# An antibody Fv against a Methylopila DUF3168 protein

The binder covers a patch of strands and adjoining loops on a DUF3168 domain-containing protein from unclassified Methylopila. The strands present arginine and lysine among hydrophobic side chains, while one neighbouring loop is rich in acidic residues.

Target sequence: MSAELALQRHVVAALRSAPGVTSLVPATNIADEHGRPERFPAIRLGESASFPADLDESFHDLVSFDVVVWSASAGTGEAKTIAAAIRAALPVGIWRVPGLRHCRAKIAGQHVTRDAAKDTVRAVVAFDVVAQS

Starting Fv: VH: QVQLVQSGAEVKKPGASVKLSCKASGYTFTLHNMHWVRQAPGQSLEWLGWIRPIDGDTQYSQKFQDRVTITRDTSARTSYMELSSLRSGDTAVYFCARDSDSDDSEYLAYWGKGTLVTVSS VL: DIQMTQSPDSLAVSLGERATINCKSSQSLYLSIFKKNYLAWYQQKPGQPPKVLIYWASTRASGVPDRFSASGSGTDFTLTISSLQAADVAVYYCHQTYSVRYTFGQGTKVEIK

Computed backbone of the complex, before any changes:
């Protein structure tokens, strides 16, 4: 199993099991599916990339991925609140991921975009994880 | 308050095995890796391996991977280290150690007092 | 495994003088995305387990006196005791946590001259 797939499974499971997240977004609306959801609010995994992080025998892989909040609320408050819950459920530091020996995770950034034409708000929480298998 | 209480001294003959224990208290046992480190008399520290208590996954030193086995009993909050095919060079104090409280600092913050293992013919 | 080499093996320093210990790794301990070097320094006194002094190459652990400082990046690291006290007589170890297979330097014994 690739580090990218192991991390994807971990992230979805962690968000679906976090009461701070599921009180805001039903667990059934938290998925690794891409694109615009049918129901709001939703959490989706965005783009991801995986690279060898170094050239030595330590076998570090850098996995970068986005967690995308979709909101149909009039303002950005709902999306920001859900993004904060995601950060609480996926904190900076060591992640204990089945199939990976060691994972160091950080938040690379967050941004919020309003699409007035489609009456939606997106919050993107970007993660960088250095994984060792 | 974190405490690591190790089993008592052992005297073994060459070719035997030894199994040492380290009982943890004062923290959630499954949230931190447990490490084993030894030190022969007058010598440097040698890292033997770690165990991840939540799932039992282990990583071993390349030097010791064929002879060392680290296990845990989650309900007893105890880690065990077994070293097989003992030889006189395995005479050492064996420590258990827990990683730091900080999320990503990864140093060994809490140490047991060590268990002396003596291997003599 | 990453090899860790300390120098000197031992040193004798007069009370109140500076002690300097070097540590070299066989490969870089720096992860650029975290901007951290995964190198720690420990102090070990006779009959005791090691005690952490420094982590992330330069960050003093809680309760460690200001006279202990450390620097370095990549493969070359230095521990400095700015004004040696009697309580600082010990063996000092560098330790890498960059790899899942941790390794220690061989140690440096610091004595009063």
């Amino acid at each position: 199993m690739s580090a990218e797939l192991a991390l994807q499974r971990h992230v979805v499971a962690a968000l679906r099991s976090a009461p701070g997240v599921t009180s805001l977004v039903p667990a059934t609306n938290i998925a690794d599916e891409h694109g615009r959801p049918e129901r709001f609010p939703a959490i989706r995994l965005g783009e991801s990339a995986s690279f060898p992080a170094d050239l030595d025998e330590s076998f570090h892989d850098l996995v970068s991925f986005d967690v995308v909040v979709w909101s149909a609320s009039a303002g950005t408050g709902e999306a920001k609140t859900i993004a904060a819950a995601i950060r609480a459920a996926l904190p900076v530091g060591i992640w204990r991921v089945p199939g990976l020996r060691h994972c160091r995770a950080k938040i690379a950034g967050q941004h919020v975009t309003r699409d007035a034409a489609k009456d939606t708000v997106r919050a993107v929480v970007a993660f960088d994880v250095v994984a060792q298998s | 308050q974190v405490q690591l209480v190790q089993s008592g001294a052992e005297v073994k003959k060459p070719g035997a095995s030894v199994k040492l224990s380290c009982k943890a208290s004062g923290y959630t046992f499954t949230l931190h890796n447990m490490h084993w480190v030894r030190q022969a008399p007058g010598q440097s520290l040698e890292w033997l391996g770690w165990i991840r208590p939540i799932d039992g996954d282990t990583q071993y030193s390349q030097k010791f991977q064929d002879r060392v086995t680290i296990t845990r009993d989650t309900s007893a909050r105890t880690s065990y280290m077994e070293l097989s095919s003992l030889r006189s060079g395995d005479t050492a104090v064996y420590f258990c150690a827990r990683d730091s409280d900080s999320d990503d600092s990864e140093y060994l913050a809490y140490w047991g007092k060590g268990t002396l293992v003596t291997v003599s013919s | 495994d990453i090899q860790m080499t300390q120098s000197p093996d031992s040193l004798a320093v007069s009370l109140g003088e500076r002690a300097t210990i070097n540590c070299k790794s066989s490969q870089s301990l720096y992860l650029s995305i975290f901007k951290k070097n995964y190198l720690a320094w420990y102090q070990q006194k006779p009959g005791q387990p090691p005690k952490v002094l420094i982590y992330w190459a330069s960050t003093r652990a809680s309760g460690v006196p200001d006279r202990f400082s450390a620097s370095g990046s990549g493969t070359d690291f230095t521990l400095t005791i700015s004004s040696l006290q009697a309580a600082d007589v010990a063996v000092y170890y560098c330790h890498q946590t960059y790899s899942v297979r941790y390794t220690f330097g061989q140690g440096t014994k610091v004595e009063i001259k």

Binder residues are marked HC (heavy chain) or LC (light chain), and unmarked residues are the target's. Numbering runs sequentially along each chain, not by an antibody scheme. Every outcome comes from scoring the interface of a predicted structure, so neither structures nor binding are measured.

## LC leucine 31 to lysine, LC tyrosine 38 to histidine

In the starting design, LC Leu31 rests against His60 and Arg104, and LC Tyr38 also lies against Arg104. The substituted design scores far below the start and cannot be placed reliably on the target. Positive charge near Arg104, lost packing, or both may be responsible.

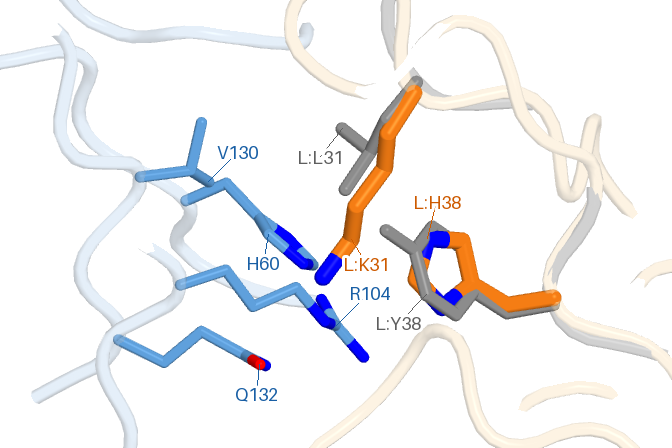
LC leucine 31 to lysine and LC tyrosine 38 to histidine, overlaid on the earlier pose, with old side chains gray, new ones orange, and target His60, Arg104, Val130 and Gln132 blue. In every panel, a dashed line is a polar contact in that particular model; only those that persist from model to model count as bonds in the text.

## HC aspartate 57 to glutamine, HC aspartate 103 to phenylalanine

HC Asp57 forms a salt bridge with Arg101, and HC Asp103 shares a backbone hydrogen bond with Ile94. Replacing both is predicted to impair binding severely. No dependable complex emerges, perhaps because this basic surface favors the acids removed.

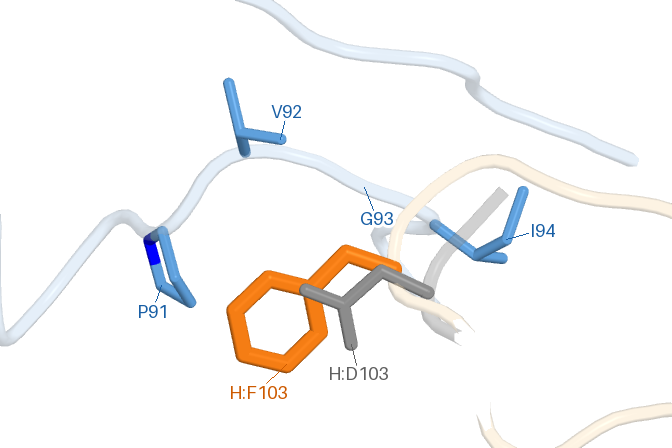
HC aspartate 103 to phenylalanine, overlaid on the earlier pose near Val92, Gly93 and Ile94.

## HC arginine 52 to threonine, HC glutamate 106 to serine

HC Arg52 touches Arg96 and hydrogen-bonds to the Leu100 backbone. HC Glu106 contacts Ile94, hydrogen-bonds to His102 and pairs with Arg104. The design falls far below the start, with its placement uncertain. The shorter side chains probably cannot reach these partners.

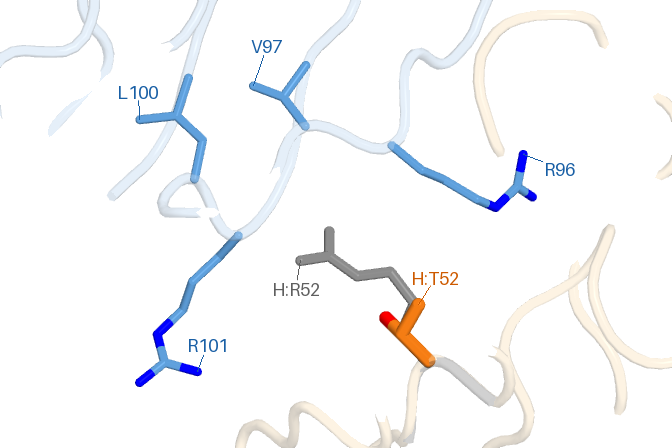
HC arginine 52 to threonine, overlaid on the earlier pose near Arg96, Leu100 and Arg101.

## HC leucine 31 to methionine

HC Leu31 hydrogen-bonds to Arg96 through its backbone. Methionine is predicted to impair binding greatly, and no trustworthy pose results. A backbone contact, which methionine could also make, does not explain this.

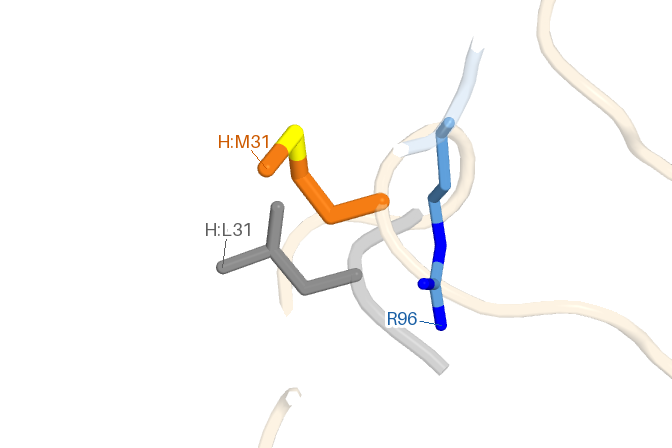
HC leucine 31 to methionine, beside Arg96.

## LC isoleucine 33 to valine, LC serine 99 to isoleucine

LC Ile33 meets Leu62 and makes a backbone hydrogen bond to Lys106, while LC Ser99 only grazes Ser58 and Gln132. The pair is predicted to improve binding, and this becomes the working design. LC Val33 keeps its predecessor's contacts and adds Val130. LC Ile99 settles against Phe59 and Gln132, plausibly burying surface that serine leaves open.

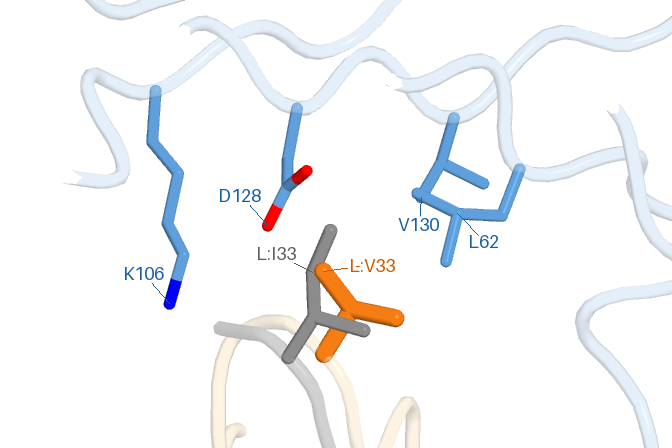
LC isoleucine 33 to valine, near Leu62, Lys106 and Val130.

## LC isoleucine 99 to serine

This reverts the residue lying against Phe59 and Gln132 while keeping LC Val33. It scores far below the working design and has no reliable pose. Isoleucine therefore matters in this background, probably through its hydrophobic packing, and stays.

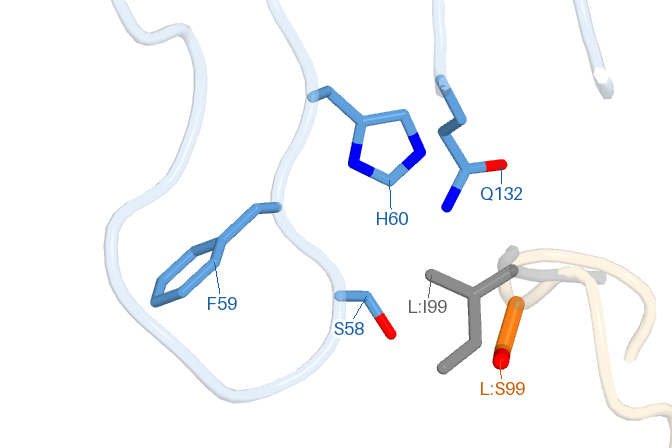
LC isoleucine 99 to serine, near Ser58, Phe59 and Gln132.

## LC lysine 36 to glutamate, LC valine 100 to leucine

LC Lys36 has no consistent partner. LC Val100 touches Arg101 and His102, and its backbone bonds to Gln132. The result scores above the working design, and both substitutions carry forward. LC Leu100 keeps the same contacts, while LC Glu36 gains a salt bridge to Lys106. The charge reversal is a plausible reason, though it is not tested alone.

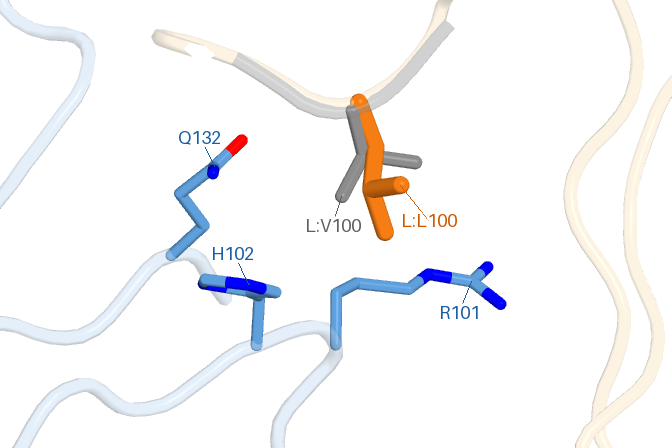
LC valine 100 to leucine, with Arg101, His102 and Gln132.

## HC threonine 58 to arginine

The backbone of HC Thr58 hydrogen-bonds to Arg101. Arginine is predicted to improve binding and joins the working design. HC Arg58 itself only brushes Arg101, so its own contacts do not explain the gain. The effect may be indirect: HC Trp50 now meets Arg101, and LC Gln27 and LC Ser28 engage Asp56.

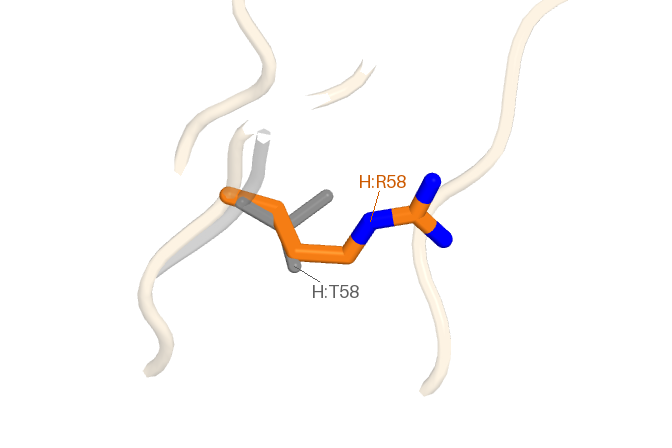
HC threonine 58 to arginine, with no target residue close enough to draw.

## HC asparagine 33 to tyrosine, LC tyrosine 98 to asparagine

HC Asn33 scarcely reaches Arg96. LC Tyr98 hydrogen-bonds to Asp54, leans on His60, and bonds through its backbone to His60 and Arg104. Together the substitutions score below the working design and are dropped. HC Tyr33 lies against Arg96 and bonds to the Arg101 backbone, while LC Asn98 makes only backbone bonds, to His60 and Gln132. Lost contacts with Asp54 and, elsewhere, Asp56 may contribute in this combination.

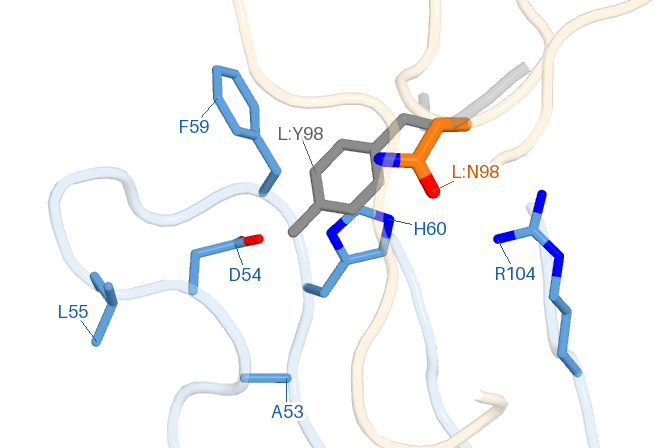
LC tyrosine 98 to asparagine, near Asp54, His60 and Arg104.

## HC arginine 52 to histidine, LC tyrosine 98 to asparagine

HC Arg52 bonds to the Leu100 backbone, and LC Tyr98 engages Asp54, His60 and Arg104. Predicted binding is about unchanged, so the working design stays. LC Asn98 behaves as before. HC His52 rests on Arg96, which trades its salt bridge with HC Asp99 for bridges with HC Asp55 and HC Asp57. Gains and losses may roughly cancel.

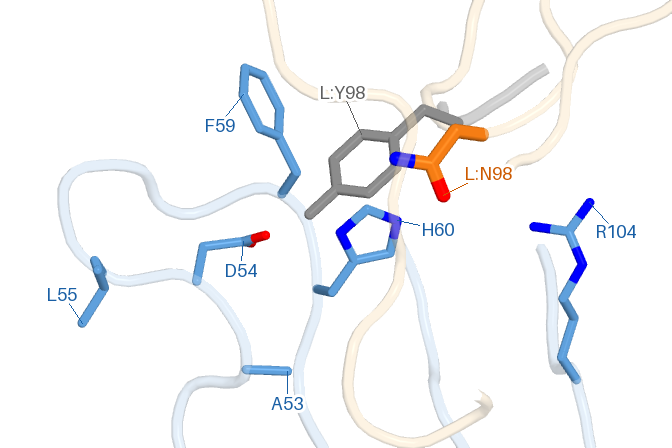
LC tyrosine 98 to asparagine, with Asp54, Phe59, His60 and Arg104.

## LC phenylalanine 34 to tyrosine, LC glutamate 36 to tryptophan

LC Phe34 lies across Arg104, Lys106, Asp128 and Val130, and LC Glu36 pairs with Lys106. This design scores far below the working design. LC Tyr34 adds hydrogen bonds to the Arg104 and Lys106 backbones but leaves Asp128 and Val130, and LC Trp36 finds no lasting partner. The new bonds apparently cannot replace the lost packing and salt bridge.

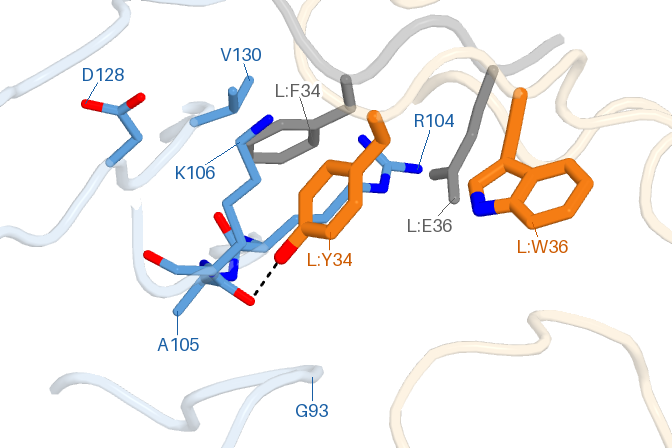
LC phenylalanine 34 to tyrosine and LC glutamate 36 to tryptophan, near Arg104, Lys106, Asp128 and Val130.

## HC asparagine 33 to tyrosine

HC Asn33, in marginal contact with Arg96, now changes alone. The design scores about level with the working design and is not adopted. HC Tyr33 contacts Arg96 and His102 and bonds to the Arg101 backbone, but HC Glu106 loses its bond to His102, possibly offsetting the gain. This tyrosine alone thus does not account for the earlier decline alongside LC Asn98.

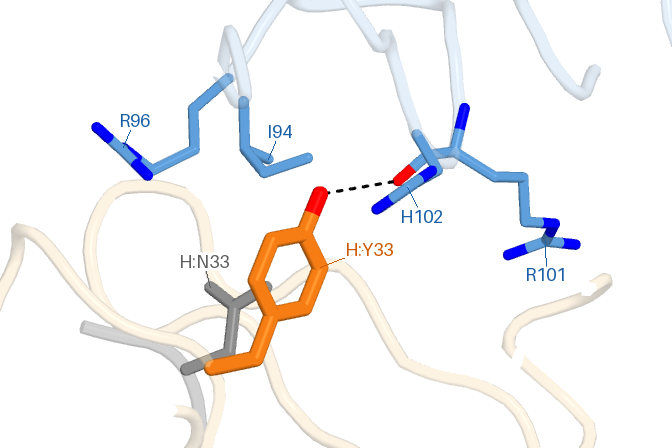
HC asparagine 33 to tyrosine, near Arg96, Arg101 and His102.

## LC threonine 97 to aspartate, LC tyrosine 98 to arginine

Both original residues bond to Arg104 through their backbones, and LC Tyr98 also engages Asp54 and His60. The pair is predicted to impair binding sharply. LC Asp97 forms a salt bridge with Arg104, and LC Arg98 with Asp56, but HC Glu106 loses its hold on Arg104. The new acid may compete for an arginine that is already well paired.

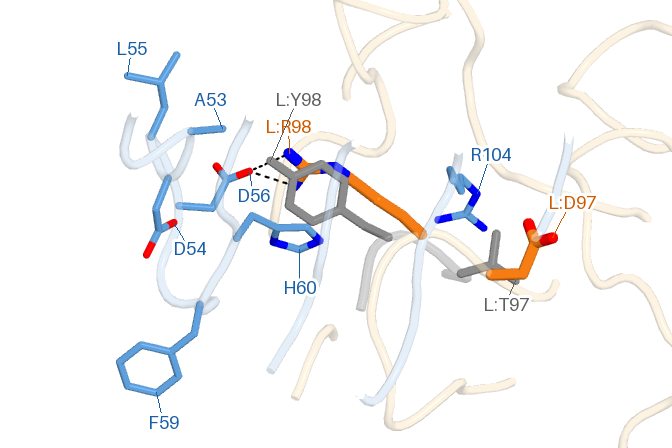
LC threonine 97 to aspartate and LC tyrosine 98 to arginine, near Asp54, Asp56, His60 and Arg104.

## HC arginine 58 to tyrosine, LC tyrosine 38 to serine

HC Arg58 skims Arg101, and LC Tyr38 flanks Arg104. The result lands far below the working design. HC Tyr58 remains peripheral, LC Ser38 has no stable target contact, and HC Glu106 again loses Arg104. The LC Tyr38 ring may help position that arginine for its salt bridge.

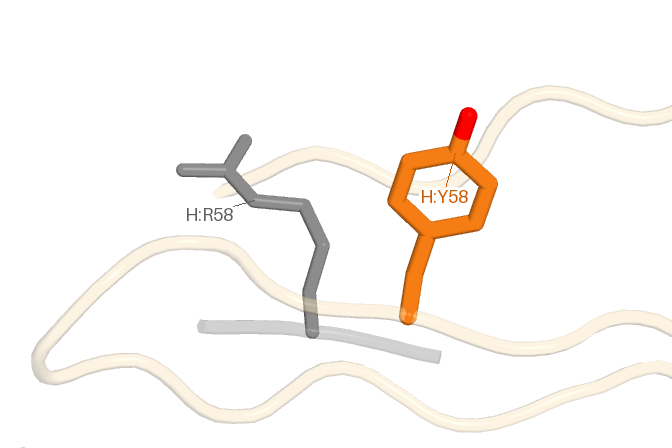
HC arginine 58 to tyrosine, with no target residue near enough to show.

## HC aspartate 55 to glutamate, LC phenylalanine 34 to tryptophan

HC Asp55 has no regular target partner, while LC Phe34 covers Arg104, Lys106, Asp128 and Val130. These substitutions are predicted to impair binding greatly. HC Glu55 just reaches Pro98, and LC Trp34 keeps the old contacts and adds Ala105, so local contacts do not explain the drop. LC Gln27 and LC Ser28 lose Asp56, suggesting that the larger ring may shift their loop.

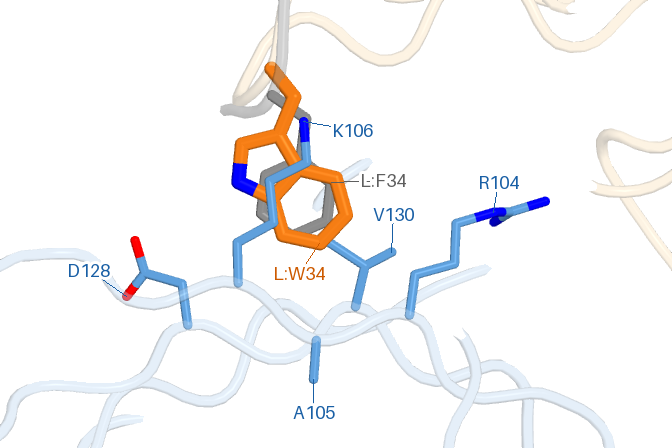
LC phenylalanine 34 to tryptophan, with Arg104, Ala105, Lys106, Asp128 and Val130.

## The final design and what the target favors

The best design combines HC threonine 58 to arginine with four LC substitutions: isoleucine 33 to valine, lysine 36 to glutamate, serine 99 to isoleucine and valine 100 to leucine. It scores far above the start, with a confidently predicted interface.

Final Fv: VH: QVQLVQSGAEVKKPGASVKLSCKASGYTFTLHNMHWVRQAPGQSLEWLGWIRPIDGDRQYSQKFQDRVTITRDTSARTSYMELSSLRSGDTAVYFCARDSDSDDSEYLAYWGKGTLVTVSS VL: DIQMTQSPDSLAVSLGERATINCKSSQSLYLSVFKENYLAWYQQKPGQPPKVLIYWASTRASGVPDRFSASGSGTDFTLTISSLQAADVAVYYCHQTYILRYTFGQGTKVEIK

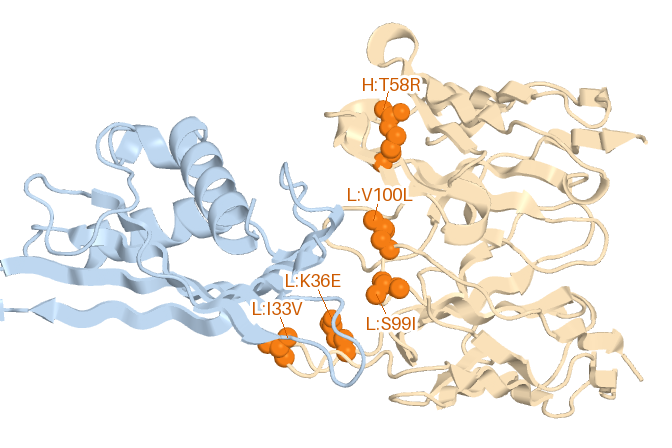
The whole final complex, with the target pale blue, the binder pale orange and side chains that differ from the start as orange spheres.

The predictions favor enclosing Arg104 with an acid at HC 106, aromatic rings at LC 34 and LC 38, and backbone hydrogen bonds from LC 97 and LC 98. Around this centre they favor hydrophobic side chains at LC 31, LC 33 and LC 100, and an acid at LC 36 facing Lys106. Most of these preferences rest on paired substitutions. Single substitutions support isoleucine at LC 99, against Phe59 and Gln132, along with arginine at HC 58 and leucine at HC 31.

Designs score poorly when they remove acids facing the basic surface, enlarge LC Phe34, shrink LC Tyr38 or separate HC Glu106 from Arg104. Extra contacts that displace established ones are no guarantee of better predicted binding.